Designing a minibinder for the transcriptional regulator TrmB

The target is the sugar-specific transcriptional regulator TrmB from Halopelagius, possibly a single domain of it.

Target sequence: MKSTQLTTENGTPEEQSPLSRDESLPSDLQSPRAKLVYLYLRQTEEESLEHLRTALDMKTITLYPVLGSLVEKGHVRSDGDRYVCR

Starting binder sequence: SRKLKDFSPVEMGMMMAILHYLSEKYGVPITFNSAKRFIKKNYEKVLEEVLNELEEEEDRRYARKFFEFVEEQN

The two are predicted to dock like this:
Amino acid sequence: MKSTQLTTENGTPEEQSPLSRDESLPSDLQSPRAKLVYLYLRQTEEESLEHLRTALDMKTITLYPVLGSLVEKGHVRSDGDRYVCR
Amino acid sequence: SRKLKDFSPVEMGMMMAILHYLSEKYGVPITFNSAKRFIKKNYEKVLEEVLNELEEEEDRRYARKFFEFVEEQN
């Protein structure tokens, strides 16, 4: 009779990250375009849709849903045609 | 039975994207009712055009949901 030892998966709790400046992207941004728009707004803090379109060379059909996603996830606030990084 | 006011920010963003597309390409006024009428008259053509403009499958899913919402309106 063969015995098979069960391999237990031991997860070690990870310590908190180092205390250096935390400029990492929010972890729920999966699209490269969402990351790009967020990083741009993080740097500029606030921009109009038209400036975002021009600066990032994105079509409005792409940019509107990306901005909507950032607002829905709480990373950006909408104020008319302007968007503000939170 | 959903209403426009119940749209999430992503759903609203997709609606605005489509409204602006129709305005730029066909001169349709940027209003839901004008977009709805144009979409109902040109459903298959416009849906295919919008889907071809979108690069992400998630965005295509939201676009289809918007077109279905429009089809359900009177």
């Amino acid at each position: 009779m063969k015995s098979t030892q069960l391999t237990t998966e031991n997860g070690t709790p990870e310590e908190q990250s180092p205390l250096s400046r935390d400029e990492s992207l929010p972890s729920d941004l999966q699209s490269p375009r969402a990351k790009l728009v967020y990083l741009y707004l993080r740097q500029t803090e606030e921009e109009s849709l038209e400036h975002l379109r021009t600066a990032l060379d994105m079509k409005t059909i792409t940019l509107y849903p990306v901005l909507g996603s950032l607002v829905e996830k709480g990373h950006v606030r909408s104020d008319g045609d302007r968007y503000v990084c939170r | 039975s959903r209403k426009l006011k119940d749209f999430s920010p992503v759903e609203m963003g997709m609606m605005m994207a489509i409204l602006h597309y129709l305005s730029e390409k066909y001169g349709v006024p940027i209003t839901f009712n004008s977009a709805k009428r144009f979409i109902k008259k040109n459903y298959e053509k416009v849906l295919e055009e919008v889907l071809n403009e979108l690069e992400e499958e998630e965005d295509r899913r939201y676009a289809r949901k918007f077109f279905e919402f429009v089809e359900e309106q009177n």

Every structure and effect described here reflects a computer model's view of the interface, not a measurement.

1. What happens if we change the binder from A to K at position 17 and L to Q at position 54? The model cannot place the starting binder reliably, so neither old residue has known partners. The mutant ranks worse, and its placement is also uncertain. Losing two nonpolar side chains may matter, but no contacts confirm it. The starting sequence remains our working design.

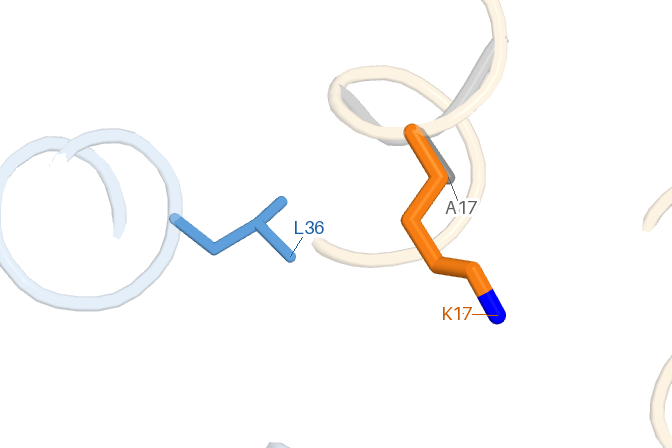
A to K at position 17 near target L36, with the old binder overlaid on the new pose, the old side chain in gray, the new in orange and target residues in blue. Only one of the repeated predictions is pictured each time, with dashes for its possible hydrogen bonds; the discussion ignores those that don't recur across predictions.

2. How about Y to N at position 21, in the first helix, and E to M at position 55, in a loop? Again we cannot say what the old residues touch. The predicted effect is negative, with no dependable structure to explain why, and both swaps are dropped.

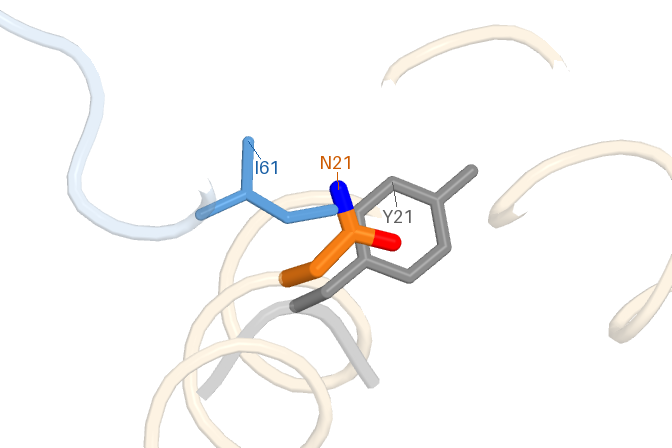
Y to N at position 21, shown with target I61.

3. What would you expect from Y to K at position 21 and D to V at position 59, in the fourth helix? Their original partners are likewise unknown. Predicted binding is weaker. The binder's net charge shifts toward positive, but its place on the target is unresolved, and so is the cause. We keep the starting sequence.

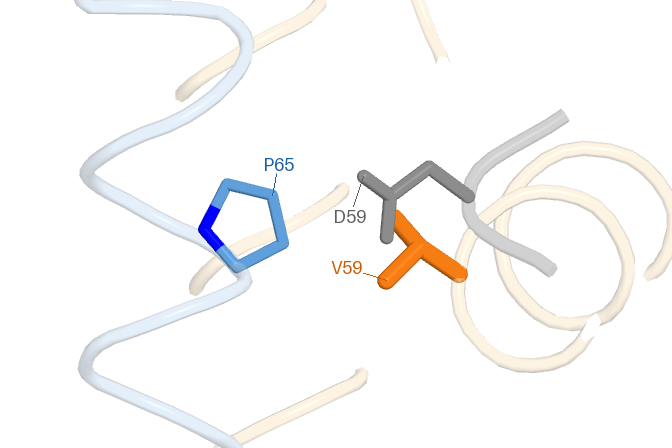
D to V at position 59, shown with target P65.

4. Does anything change with E to D at position 56, in a loop, and Y to N at position 62, in the fourth helix? Neither old residue has contacts we can trust. This mutant ranks far better and becomes the working design. The binder now has a defined position, with its first helix against target I61 and P65. Yet neither new residue touches the target consistently, so any benefit is presumably indirect, and we cannot tell which swap supplies it.

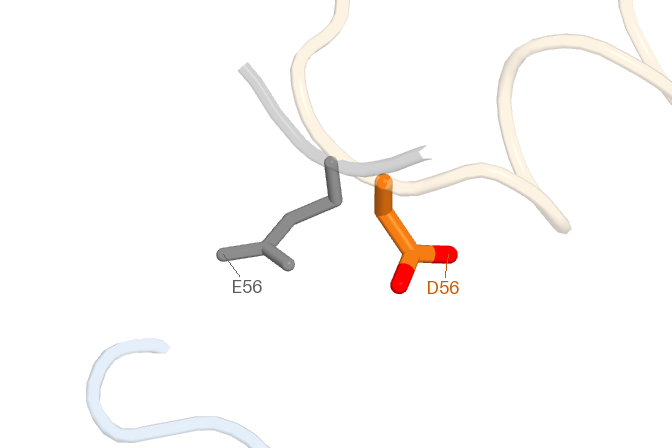
E to D at position 56, with no target residue close enough to draw.

5. Within that first helix, what do G to L at position 13 and M to Q at position 14 do? G13 grazes target Y64 and P65, and M14 rests on that same proline. By the model, the mutant is far less likely to bind, and it loses its defined position. Leucine may crowd a close approach, while glutamine makes a nonpolar contact more polar. Neither is kept.

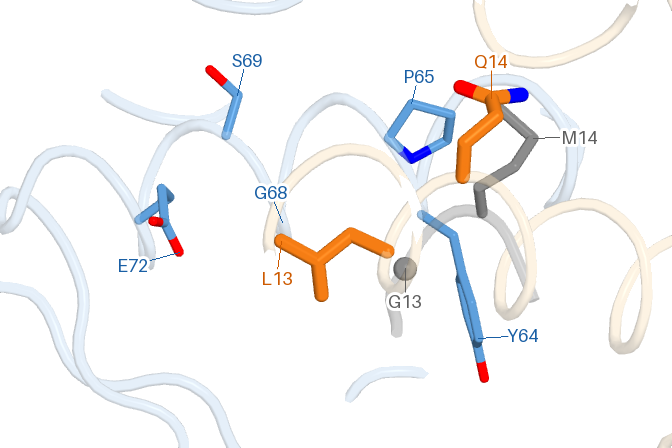
G to L at position 13 and M to Q at position 14, with target Y64, P65, G68, S69 and E72.

6. Where do L to K at position 54 and D to N at position 59 take us? L54 lies against target I61, while D59 only brushes target P65. Predicted binding is much weaker, and the working design stands. No reliable arrangement emerges, though a charged lysine would plausibly be a poor partner for the greasy isoleucine.

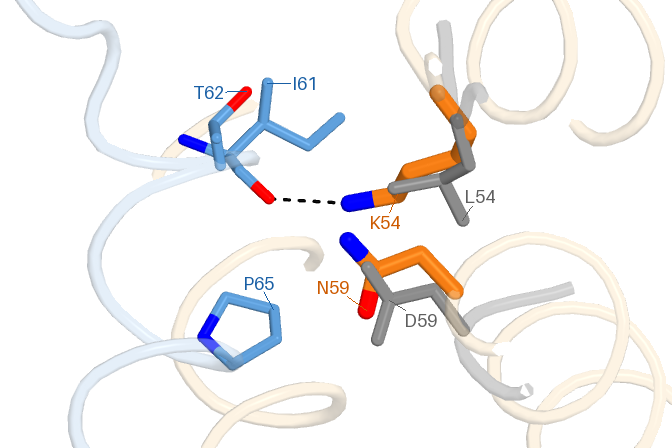
L to K at position 54 and D to N at position 59, with target I61, T62 and P65.

7. What about two loop swaps, S to E at position 8 and E to D at position 55? S8 is just within reach of target E72, and E55 has no regular partner. The predicted effect is strongly negative, so both are discarded. The binder's placement becomes uncertain, and repulsion between the new E8 and target E72 is one possible cause.

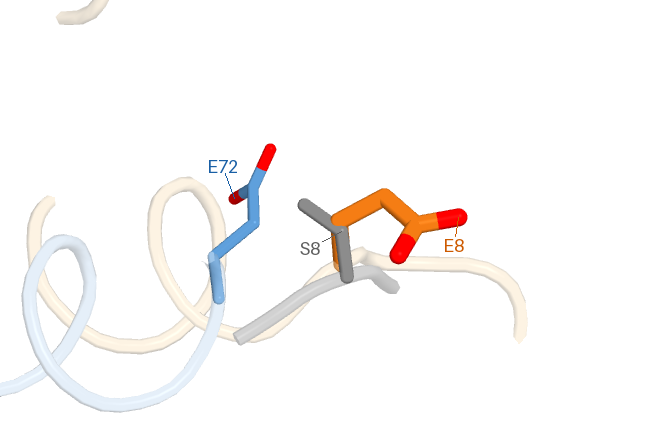
S to E at position 8, shown with target E72.

8. How does the binder respond to A to G at position 17 and D to T at position 59? A17 sits against target I61 and P65, and D59 skims that proline. Predicted binding is much stronger, and both swaps carry forward. G17 lightly touches target T60, I61 and Y64, T59 settles onto target P65, and binder V50 now meets target I61. Removing a methyl group may let the helix sit closer, while threonine offers proline more nonpolar surface than aspartate does. Either or both could matter.

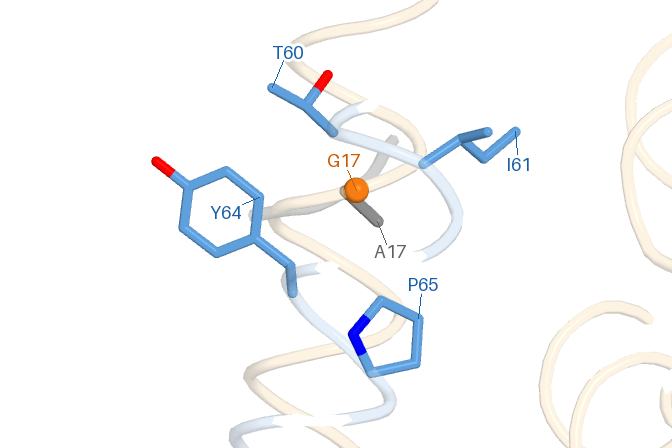
A to G at position 17, with target T60, I61, Y64 and P65.

9. What follows from P to H at position 9 and Y to L at position 21? P9 nestles against target G68, V71 and E72, and Y21 leans on target I61. The mutant ranks far worse and is set aside. Both new residues keep those partners, and H9 even adds a backbone hydrogen bond to target E72, so the contacts do not explain the result. Perhaps proline's rigidity helps start the helix.

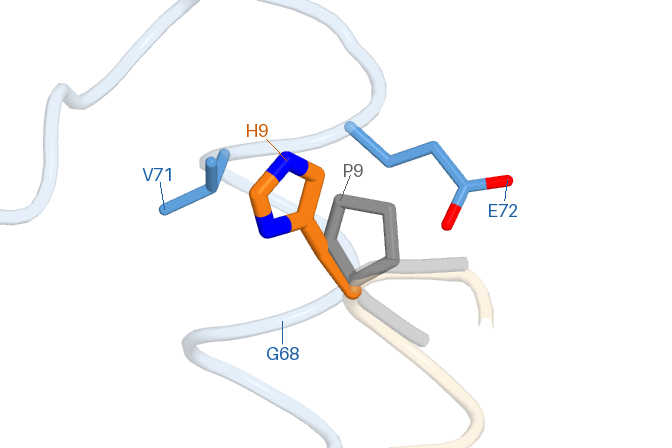
P to H at position 9, with target G68, V71 and E72.

10. How do V to A at position 10 and N to H at position 42 fare? V10 touches target S69 and E72, with a backbone hydrogen bond to the latter, while N42 has no lasting target contact. The predicted effect is positive, giving a new working design. A10 retains the contacts with target E72 and adds a hydrogen bond between its backbone and that of target G68, although binder P9 loses its packing there. Binder E58 gains a hydrogen bond to target S69 and a salt bridge to target K73. Since H42 has no regular partner, a closer fit around the smaller alanine seems the likelier explanation, but the swaps are not tested separately.

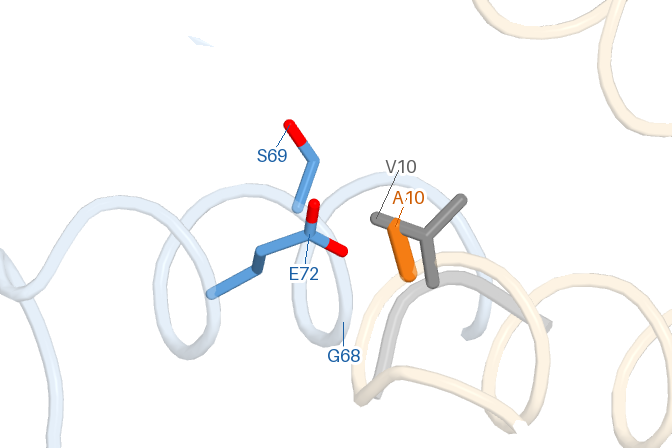
V to A at position 10, with target G68, S69 and E72.

11. What is your guess for M to V at position 16 and G to L at position 17? M16 lies on target Y64, and G17 faintly contacts target T60, I61, Y64 and P65. The model finds this mutant far less likely to bind and cannot place it securely. Leucine probably needs more room than this spot offers, and the shorter valine may fail to reach the tyrosine. We keep neither.

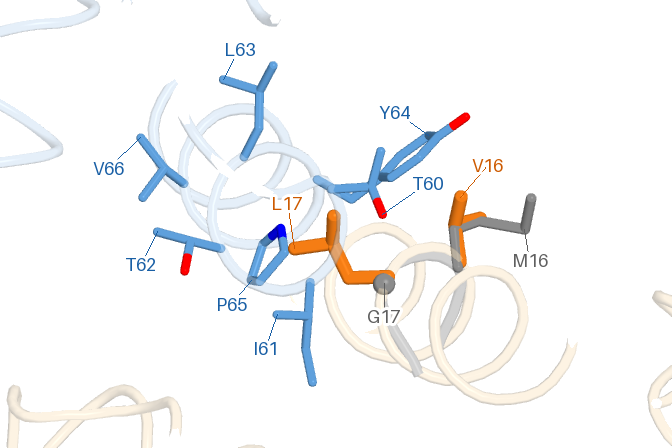
M to V at position 16 and G to L at position 17, overlaid on the earlier design's pose, with target T60 through V66.

12. What if we make P to E at position 9 and V to L at position 50? P9 presses on target V71 and E72, and V50, in the third helix, on target I61. Predicted binding weakens sharply, leaving the working design unchanged. Those contacts survive, but binder A10 loses its backbone bond to target G68, and binder E53 comes off target I61. An acid beside target E72, the loss of proline or the bulkier leucine could each disturb the fit.

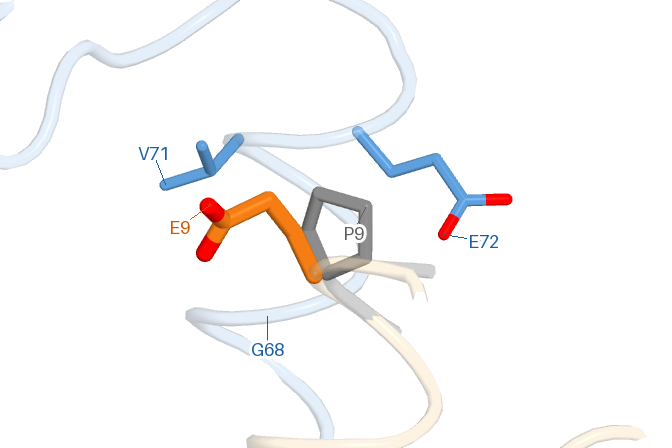
P to E at position 9, with target G68, V71 and E72.

13. Which way do M to R at position 12 and Y to F at position 21 move the ranking? M12 has no consistent target partner, and Y21 rests on target I61. The mutant ranks about the same and is not adopted. R12 finds no partner either, and F21 still meets target I61, though binder V50 no longer does. Given the setbacks in mutants carrying N, K or L at position 21, the aromatic ring may matter more than its hydroxyl.

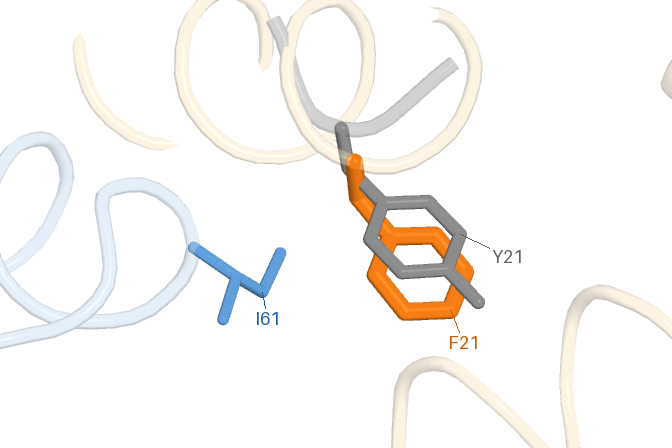
Y to F at position 21, shown with target I61.

14. What comes of V to M at position 50 and E to S at position 58? V50 touches target I61, while E58 hydrogen bonds to target S69 and pairs with the charge of target K73. There is a large negative predicted effect, and neither swap stays. M50 still reaches target I61, but S58 loses both polar links, probably because it is short and uncharged. Binder E53 and D56 also lose their packing on target I61 and S31, respectively.

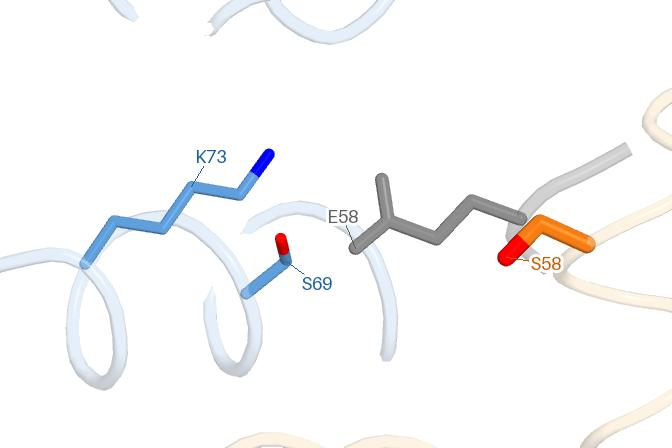
E to S at position 58, with target S69 and K73.

15. How would you rank G to A at position 17 with E to H at position 55? G17 skims target T60, I61, Y64 and P65, and E55 by now forms a salt bridge with target R33. The mutant ranks far worse, has no trustworthy placement and is dropped. Even one methyl group may crowd position 17, consistent with mutant 8, but removing the acid opposite the arginine could equally be responsible.

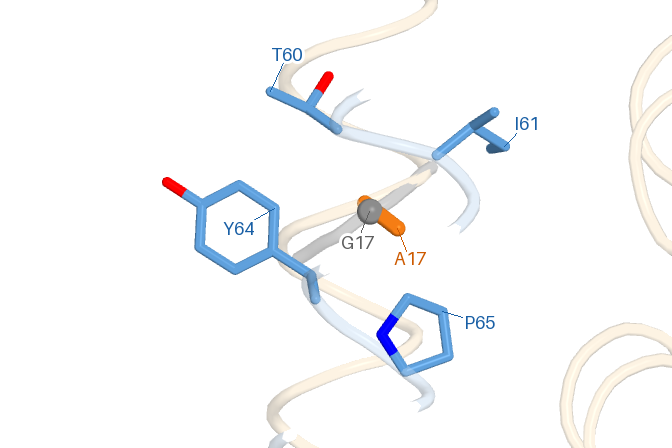
G to A at position 17, with target T60, I61, Y64 and P65.

16. What do H to F at position 20 and E to W at position 55 bring? H20 both lies against target Y64 and hydrogen bonds to it, while E55 pairs with target R33. Predicted binding is far weaker, so the working design holds. The new rings touch the same partners, but without the hydrogen bond or salt bridge. Binder E24 also loses its hydrogen bond to target T60, and binder V50 leaves target I61. Packing alone apparently cannot replace this set of polar interactions.

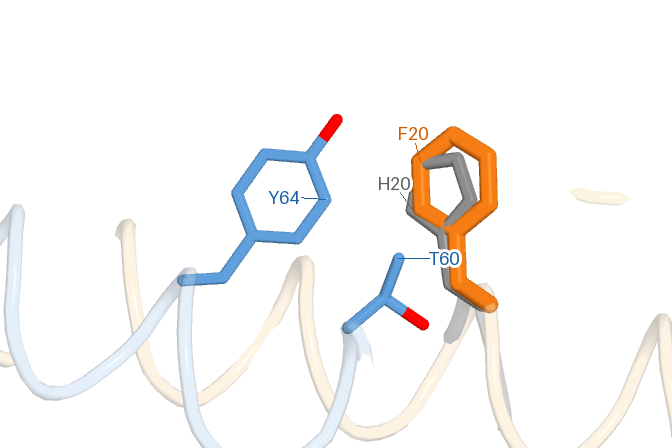
H to F at position 20, with target T60 and Y64.

17. What happens with G to N at position 13 and G to Y at position 17? G13 brushes target Y64, P65 and G68, and G17 brushes target T60, I61, Y64 and P65. By the model, binding becomes far less likely, and the swaps are not kept. No dependable complex is predicted. As in mutants 5, 11 and 15, added side chains may hold the helix away from the target.

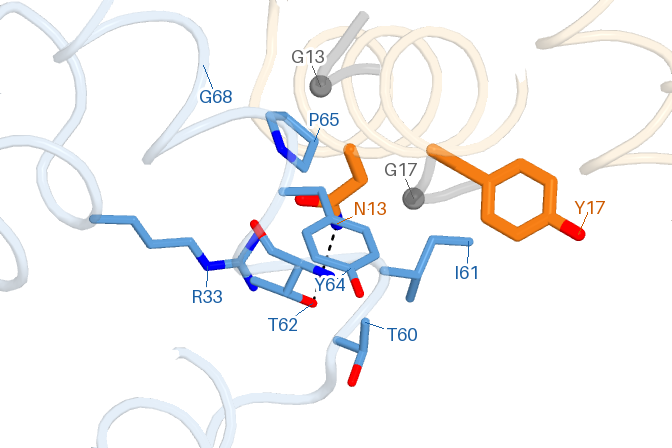
G to Y at position 17 and G to N at position 13, with target residues including I61, Y64, P65 and G68.

The best design overall is mutant 10, which ranks far better than the start and has a confidently predicted interface. It carries V to A at position 10, A to G at position 17, N to H at position 42, E to D at position 56, D to T at position 59 and Y to N at position 62.

Final binder sequence: SRKLKDFSPAEMGMMMGILHYLSEKYGVPITFNSAKRFIKKHYEKVLEEVLNELEDEETRRNARKFFEFVEEQN

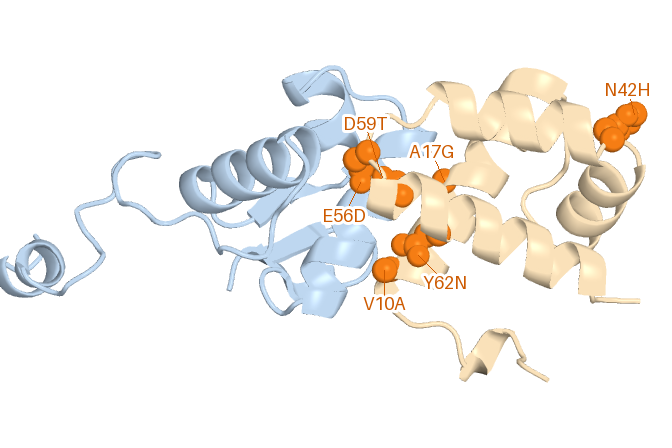
The whole final complex, with the target in pale blue, the binder in pale orange and side chains that differ from the start as orange spheres.

So what does this target want? The predictions favor a first helix that can lie close, with glycines at binder positions 13 and 17, and with P9 and a small A10 near the target stretch from G68 to E72. They favor nonpolar surface around it: an aromatic ring at position 21, V50 and L54 against target I61, M14 and T59 against target P65, and M16 against target Y64. Binder D56 and N62 arrive together with the first well-defined complex, though their roles are unexplained.

Polar partners complete the modelled interface. Binder S8, H20, E24 and E58 hydrogen bond to target E72, Y64, T60 and S69, respectively, while binder E53, E55 and E58 pair with target K59, R33 and K73. Because the swaps come in pairs, each preference is an inference, but the predictions argue against bulk at positions 13 and 17, replacing P9, acids beside target E72, lysine against target I61, and trading away the hydrogen bonds and salt bridges at positions 20, 55 and 58.